The target is an ASCH domain-containing protein from Bacteroidales.

Target sequence: MTKEKNQRILHLILKRKWWDMIASGEKKEEYRDFNEYWTKRILKLTEQGKKKFHYFGNLDEEEIVEYKDFDAICFHKGYTNTTMTFENDGIEINYGREEWGAEPDKLYFIIKLGKKLQSVRPRQPKLRQLKKKKR

Starting nanobody, numbered sequentially along the chain: QVQLQESGGGLVQAGGSLRLSCAASGTIGVILYMGWYRQAPGKEREFVATISYYGSTYYADSVKGRFTISRDNAKNTVYLQMNSLKPEDTAVYYCAVLIAGKRIRPYWGQGTQVTVSS

Here is the predicted structure of the unmutated complex.
């Protein structure tokens, strides 16, 4: 008997140009600005880590800042209902590639994309929707 | 490997000024924060100041208004301008950086002595 899995999915909106490049496999990573908004969504910070991040020298080795454990990345085509989903191959903070939309000398959360995941057929149970998640 | 080289310490009379510098070199990821900590003999290391990649600054209450932190991202260098120095500022000052990549980790310099005579 297969148990239902809880997945942590990062949802990102893409403009058409970048959507098309990711869909074709040309663009293999996505960028988000390294700022307070994305830091809160992508980094795993304890309440202590949130208060100590800027005086990091008092952090114990075990309080190292980590990225959240996202299982998959779900892209939305603009504000439409069209989506595509990829495995999360890792996140880092670094400079991006200009040909993929990064500005020079700017820091990004770089989200590396793995295998494109097949759409999960909507459940029909009698058949209940998984609410938390769906496809 | 990341290497940090501090400079600018020394002996100065109370009321005087010093400017500390710390350059990071080696195979470096992205430096998110750079900062200064200090340790006086027999005391715990304490926070002095940090500056983020985008220039946001943070200071300990004991140095606000007297110390100014800045960084040059092109040179991977952080500076601490210390004005109106007091004997209680006497300590070894350590440069520290928080570096990101696939992991986010701190690195420490060897320290530079600052001695403020009355």
């Amino acid at each position: 008997m297969t148990k239902e899995k809880n997945q942590r999915i990062l949802h990102l909106i893409l403009k058409r140009k970048w959507w098309d490049m990711i869909a074709s496999g040309e663009k293999k990573e996505e960028y988000r600005d390294f700022n307070e908004y994305w830091t809160k969504r992508i980094l795993k910070l304890t309440e202590q880590g949130k208060k100590k991040f800027h005086y990091f020298g008092n952090l114990d080795e075990e309080e190292i800042v980590e990225y959240k454990d996202f299982d998959a990345i779900c892209f939305h085509k603009g504000y439409t209902n069209t989506t595509m989903t990829f495995e999360n191959d890792g996140i880092e903070i670094n400079y991006g590639r200009e040909e993929w939309g990064a500005e020079p000398d700017k820091l990004y959360f770089i989200i590396k994309l793995g295998k494109k995941l097949q759409s999960v057929r909507p459940r029909q149970p009698k058949l209940r929707q998984l609410k938390k998640k769906k496809r | 490997q990341v290497q940090l080289q501090e400079s600018g310490g020394g002996l100065v009379q109370a009321g005087g000024s010093l400017r500390l510098s710390c350059a990071a070199s080696g195979t470096i990821g992205v430096i998110l924060y750079m900062g200064w900590y200090r340790q006086a003999p027999g005391k715990e290391r304490e926070f002095v100041a940090t500056i983020s990649y985008y220039g946001s600054t943070y200071y300990a209450d004991s140095v606000k208004g007297r110390f100014t932190i800045s960084r040059d991202n092109a040179k991977n260098t952080v500076y601490l301008q210390m004005n109106s120095l007091k004997p209680e500022d006497t300590a070894v000052y350590y440069c520290a950086v928080l570096i990101a990549g696939k992991r986010i980790r701190p690195y420490w310099g060897q320290g530079t002595q600052v001695t403020v005579s009355s």

All structures and binding effects here are computed by a model rather than measured.

How do Y33I, G101A and I104F together affect complex formation? The binder's Tyr33, in CDR1, rests against target Phe53, His54 and Phe56. In CDR3, the Gly101 backbone hydrogen-bonds to target Tyr67, and Ile104 contacts target Leu43, Val65 and Tyr67.

Complex formation is predicted to be disfavoured, so the starting nanobody remains the running best. Ile33 loses target His54, Ala101 keeps the hydrogen bond, and Phe104 adds target Glu66 and Ile93. Touching more residues need not mean fitting better, though no single replacement can be blamed.

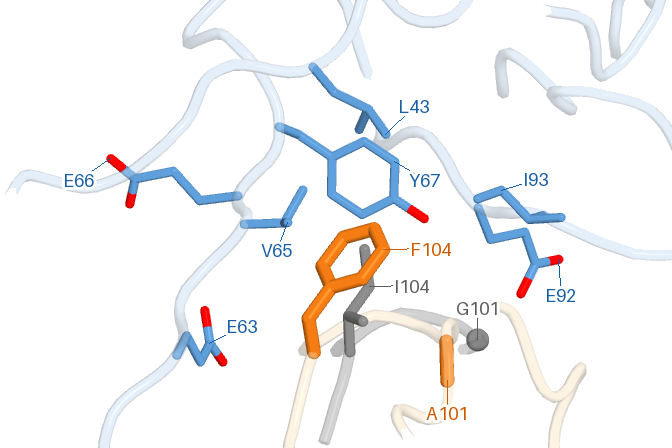
I104F and G101A near target Leu43, Val65, Tyr67 and Ile93, with old side chains gray, new ones orange and target residues blue. Throughout, dashed lines are the polar contacts of just the one model drawn; the text counts only contacts that most of the models share.

What do Y33I, A100T and P106W do to the strength of the complex? Tyr33 lies on the target's aromatic patch around Phe56, while in CDR3, Ala100 meets target Ile93 and Pro106 just grazes target Phe56.

They are predicted to weaken it greatly. The model cannot place this candidate reliably, so there are no new contacts to explain the loss.

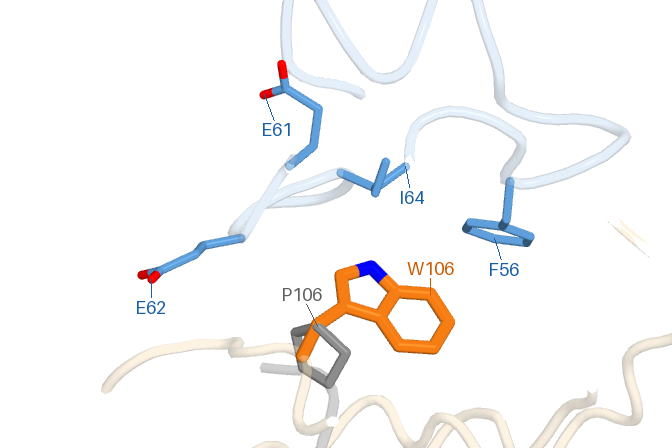
P106W beside target Phe56, Glu61, Glu62 and Ile64.

What happens to binding with M34S, V97L and L98F? The binder's Leu98, in CDR3, sits against target Phe56, which its Met34 and Val97 only brush.

Predicted binding goes down. Phe98 meets target Leu59 instead, Ser34 and Leu97 make no lasting contact, and framework residues Tyr37 and Phe47 lose their packing against target Tyr55. The larger ring may disturb the fit, or the other replacements may alter how the loops are supported.

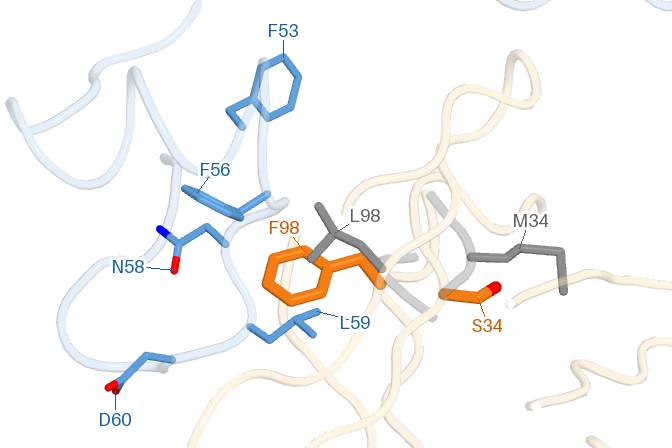
L98F and M34S with target Phe53, Phe56 and Leu59.

How does complex formation respond to L98P, A100E and G101N? The original CDR3 residues contact target Phe56, Ile93 and Tyr67, respectively.

It is predicted to be strongly disfavoured, and no dependable arrangement emerges. Adding proline and removing glycine both restrict a backbone, so a distorted loop is plausible, but the new charge could also contribute.

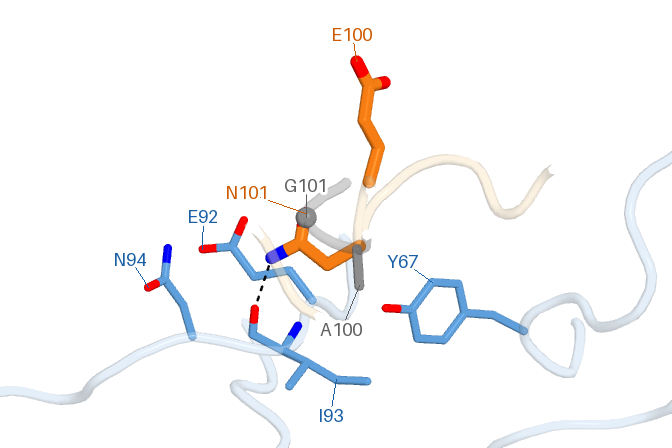
G101N and A100E near target Tyr67, Glu92 and Ile93.

What do V30I, Y33F and P106R do to the complex's strength? In CDR1, Val30 touches target Ile93, Asn94 and Leu107, and Tyr33 covers the aromatic patch. Pro106 scarcely reaches target Phe56.

They strengthen the modelled complex, and all three enter the running best. Ile30 contacts target Asn94, Tyr95 and Leu107, and Phe33 contacts target Phe34, His54 and Phe56. Arg106 hydrogen-bonds to the target backbone at Leu59, Asp60 and Glu62. The main chains also pair up, binder Arg106 with target Glu63 and binder Ile104 with target Val65. Arginine seems well suited to this acidic loop, although this candidate cannot separate the three contributions.

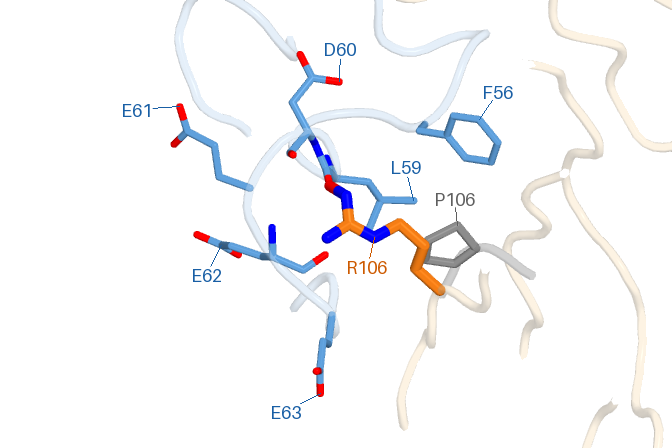
P106R with target Phe56 and the loop from Leu59 to Glu63.

What happens to binding in the R105K candidate? Arg105, in CDR3, only skims target Glu63 and Ile64.

Binding is expected to stay about the same, and Arg105 is retained. Lysine makes the same faint contacts and keeps the positive charge, which probably explains why so little changes.

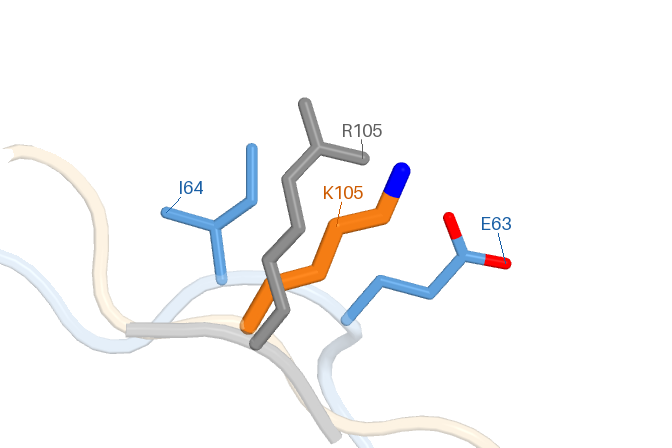
R105K beside target Glu63 and Ile64.

How does L98R affect complex formation? The binder's Leu98 offers a purely hydrophobic contact to target Phe56.

Complex formation is predicted to be favoured, and L98R joins the running best. Arg98 still lies against Phe56 and adds hydrogen bonds to the target backbone at Glu62 and Glu63. Its hydrocarbon stem apparently does leucine's job while its charged tip engages the acidic loop. Nearby contacts adjust too: binder Tyr37 and Phe47 engage target Asn58, and binder Phe33 trades target Phe34 and His54 for Gly57.

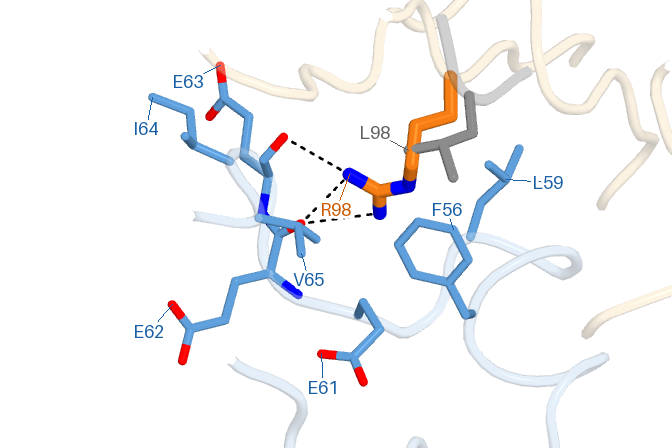
L98R among target Phe56, Glu62 and Glu63.

What does I104Y do to the strength of the complex? Ile104 nestles among target Leu43, Val65, Tyr67 and Ile93, and its backbone pairs with that of Val65.

The prediction is a much weaker complex. Tyr104 keeps three of those neighbours but loses target Tyr67 and the backbone pairing, while binder Tyr37 lets go of target Asn58. A bulky ring with a polar tip probably fits this hydrophobic site poorly.

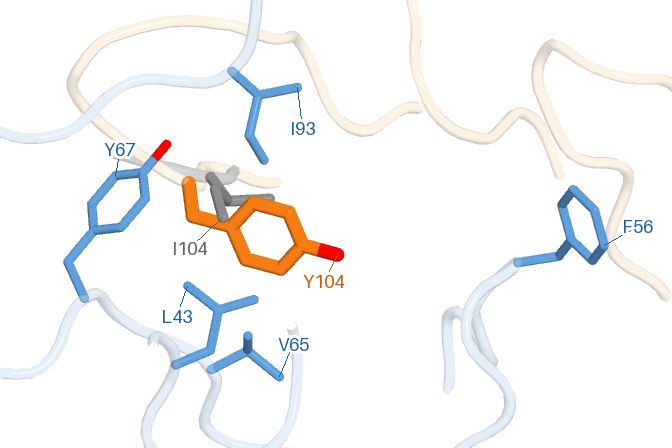
I104Y among target Leu43, Val65, Tyr67 and Ile93.

Where does binding go with L32N, Y54N and R98N? Leu32, in CDR1, touches target Phe34 and Ile93. Tyr54, in CDR2, leans on target Leu107 and bonds to its backbone, while Arg98 links target Phe56 and the acidic loop.

Computed binding falls sharply, with no trustworthy placement of the binder. The short, polar asparagines likely give up too much packing and reach, though their separate effects are unknown.

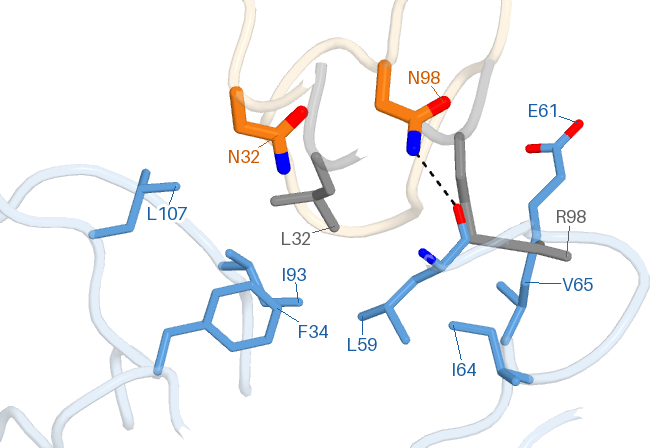
R98N and L32N with target Phe34, Glu61 and Ile93.

What is the effect of Y54D, R98I and R106A on complex formation? Tyr54 holds target Leu107, and both arginines bond to the acidic loop's backbone, Arg106 now at target Leu59, Glu61 and Glu63.

The model finds the complex less favourable. Asp54 has no stable partner, Ile98 keeps only target Phe56, and Ala106 hardly reaches target Leu59 and Asp60. Lost hydrogen bonds at all three sites are a likely cause.

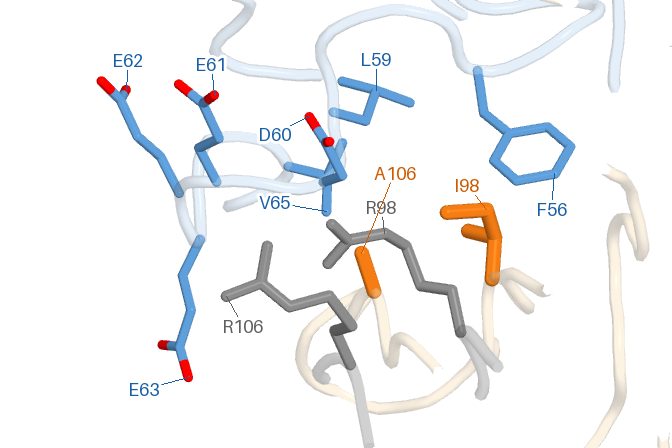
R98I and R106A near target Phe56 and Leu59 through Glu63.

How does L32Y change the complex's strength? The binder's Leu32 rests on two hydrophobic target residues, Phe34 and Ile93.

It is predicted to weaken the complex severely. No reliable structure shows why, but the site may lack room for tyrosine's ring or a partner for its hydroxyl.

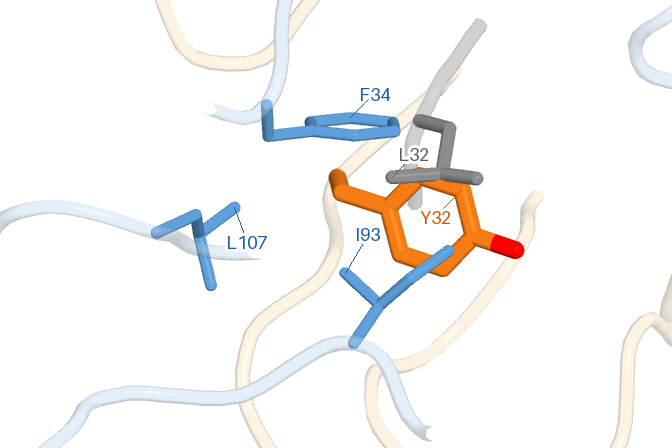
L32Y beside target Phe34, Ile93 and Leu107.

What happens to binding with T50R, Y54N and A96V? In CDR2, Thr50 touches target Asn58 and Tyr54 holds target Leu107. The binder's Ala96 has no consistent contact.

Binding is expected to drop. Arg50 forms salt bridges with target Asp60 and Glu62, while Asn54 and Val96 find no steady partners. The binder shifts, pulling its Phe33 off target Phe53 and Phe56 and its Leu32 off target Ile93. The new charge pairs apparently fail to repay the lost hydrophobic packing.

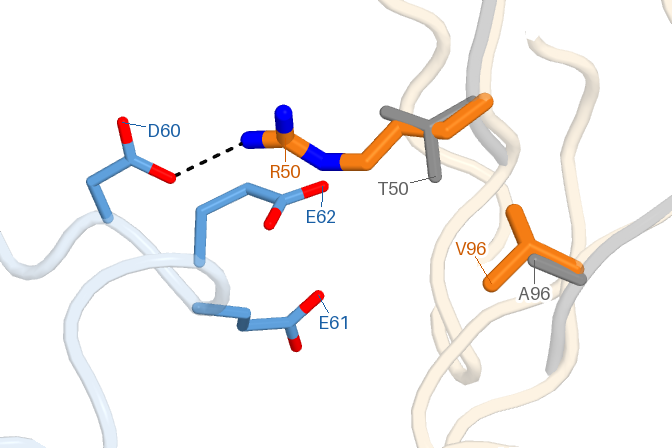
T50R and A96V near target Asp60, Glu61 and Glu62, with the old binder laid onto the new pose.

How does A100D bear on complex formation? In the running best, Ala100 makes only glancing contact with target Ile93.

Complex formation is predicted to be heavily disfavoured, and the binder's position becomes uncertain. Contacts cannot explain this, although an added negative charge may be costly beside hydrophobic Ile93 and its acidic target neighbour Glu92.

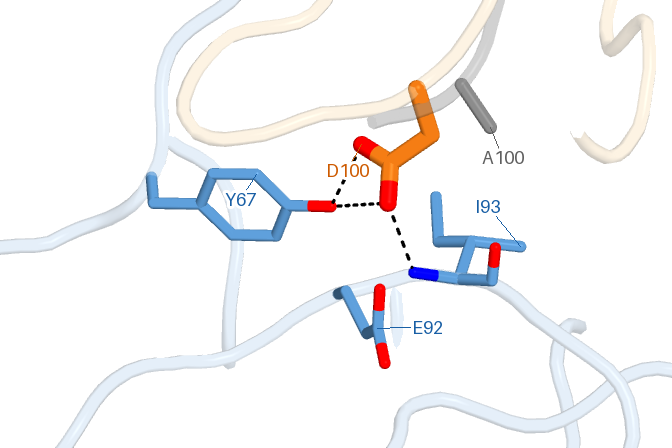
A100D near target Tyr67, Glu92 and Ile93.

What does R106Y do to the strength of the complex? Arg106 donates hydrogen bonds to the target backbone at Leu59 and Glu61, and pairs main chains with target Glu63.

It greatly weakens the modelled complex. Tyr106 keeps the main-chain pairing and leans on target Glu61, but the side-chain hydrogen bonds vanish, as does binder Tyr37's hold on target Asn58. Bulk seems a poor substitute for arginine's charge and multiple donors.

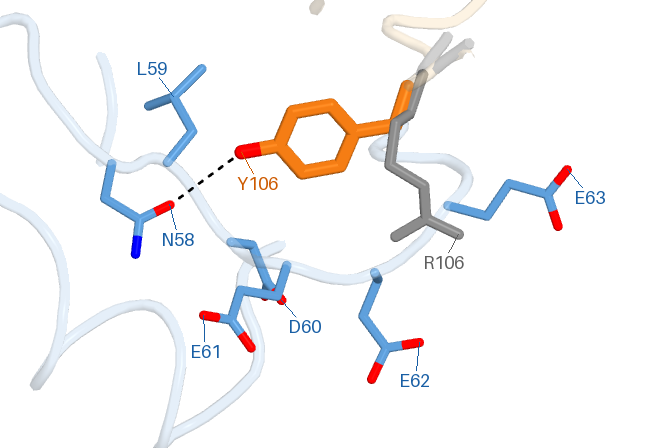
R106Y along the target stretch from Asn58 to Glu63.

What becomes of binding with Y53W, Y58S and R98K? In CDR2, Tyr53 hydrogen-bonds to target Tyr95 and touches target Leu107, while Tyr58 meets target His54. Arg98 spans target Phe56, Glu62 and Glu63.

Predicted binding declines. Trp53 loses the hydrogen bond, Ser58 bonds to target Asp60, and Lys98 forms a salt bridge with target Glu61. The binder moves and its Phe33 leaves the aromatic patch, again suggesting that new polar contacts do not make up for that packing.

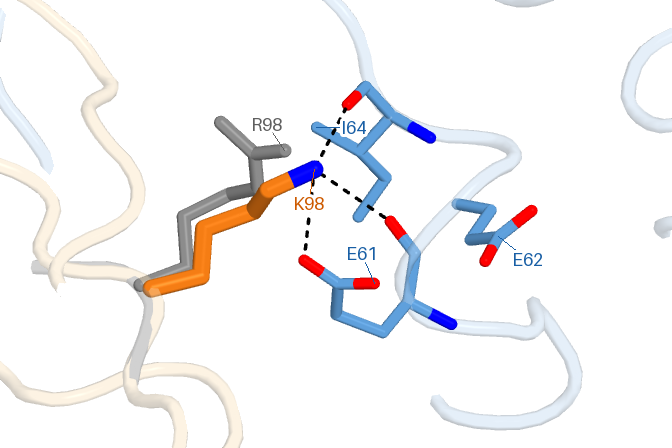
R98K near target Glu61, Glu62 and Ile64, with the old binder laid onto the new pose.

How do F33Y, R98L and R106L affect complex formation? Phe33 lies on target Phe53, Phe56 and Gly57, and the two arginines grip the acidic loop.

The complex is predicted to be far less favourable. In a shifted pose, Tyr33 touches target Phe53 and His54, Leu98 keeps only target Phe56, and Leu106 has no lasting contact. Leucine side chains cannot hydrogen-bond, so releasing the loop probably contributes.

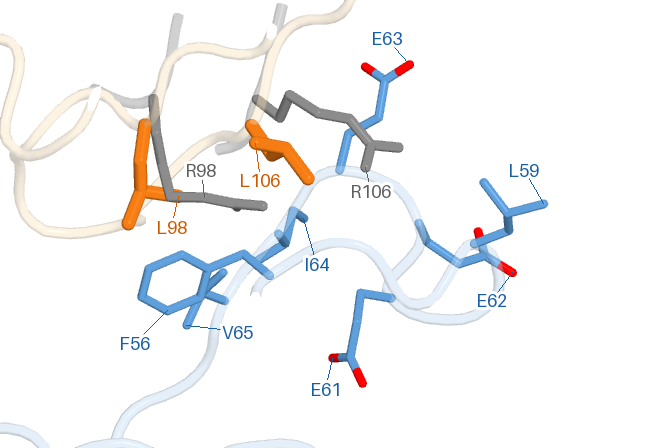
R106L and R98L with target Phe56, Leu59 and Glu61 through Val65.

What does R106P do to the complex's strength? It restores the starting proline where Arg106 bonds to target Leu59, Glu61 and Glu63.

The computed complex is much weaker. Pro106 merely touches target Glu61, and binder Ile30, Leu32 and Phe33 each lose a contact. Proline has neither a side-chain donor nor a backbone NH, and this lone reversal supports a central role for Arg106.

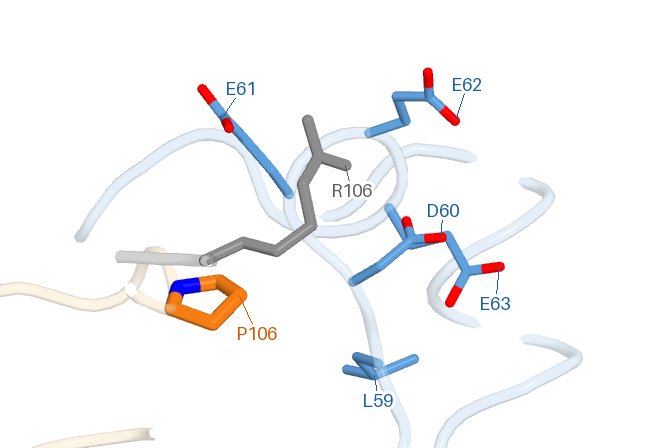
R106P beside the target loop from Leu59 to Glu63.

The best design overall carries V30I, Y33F, L98R and P106R. It is predicted to bind far better than the starting nanobody, with a confidently modelled interface.

Final sequence: QVQLQESGGGLVQAGGSLRLSCAASGTIGIILFMGWYRQAPGKEREFVATISYYGSTYYADSVKGRFTISRDNAKNTVYLQMNSLKPEDTAVYYCAVRIAGKRIRRYWGQGTQVTVSS

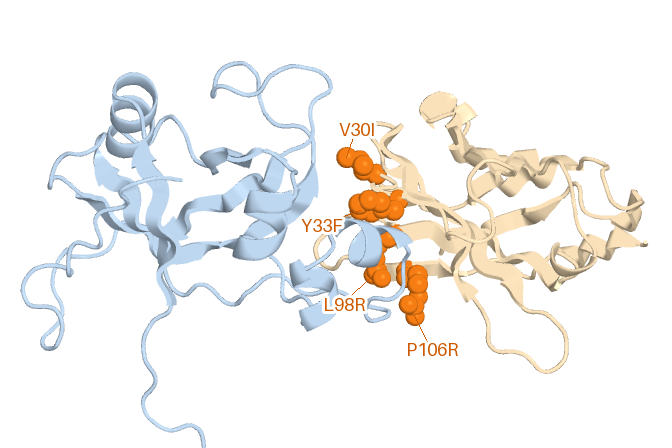
The whole final complex, with the target pale blue, the binder pale orange and side chains that differ from the start as orange spheres.

Against this target, the predictions favour arginines at binder positions 98 and 106, where their long side chains donate hydrogen bonds to the backbone of the acidic loop. They also favour branched hydrophobic residues at two sites: Leu32 against target Phe34 and Ile93, and Ile104 among target Leu43, Val65, Tyr67 and Ile93. Single replacements support all four choices. Less certain, because they change only in groups, are Phe33 on the aromatic patch and Ile30, Tyr53 and Tyr54 around target Leu107. Binder position 105 accepts either arginine or lysine.

The predictions argue against tyrosine at binder positions 32, 104 and 106, proline at 106, aspartate in place of the small Ala100, and new salt bridges that come at the price of pulling the binder off the target's aromatic patch.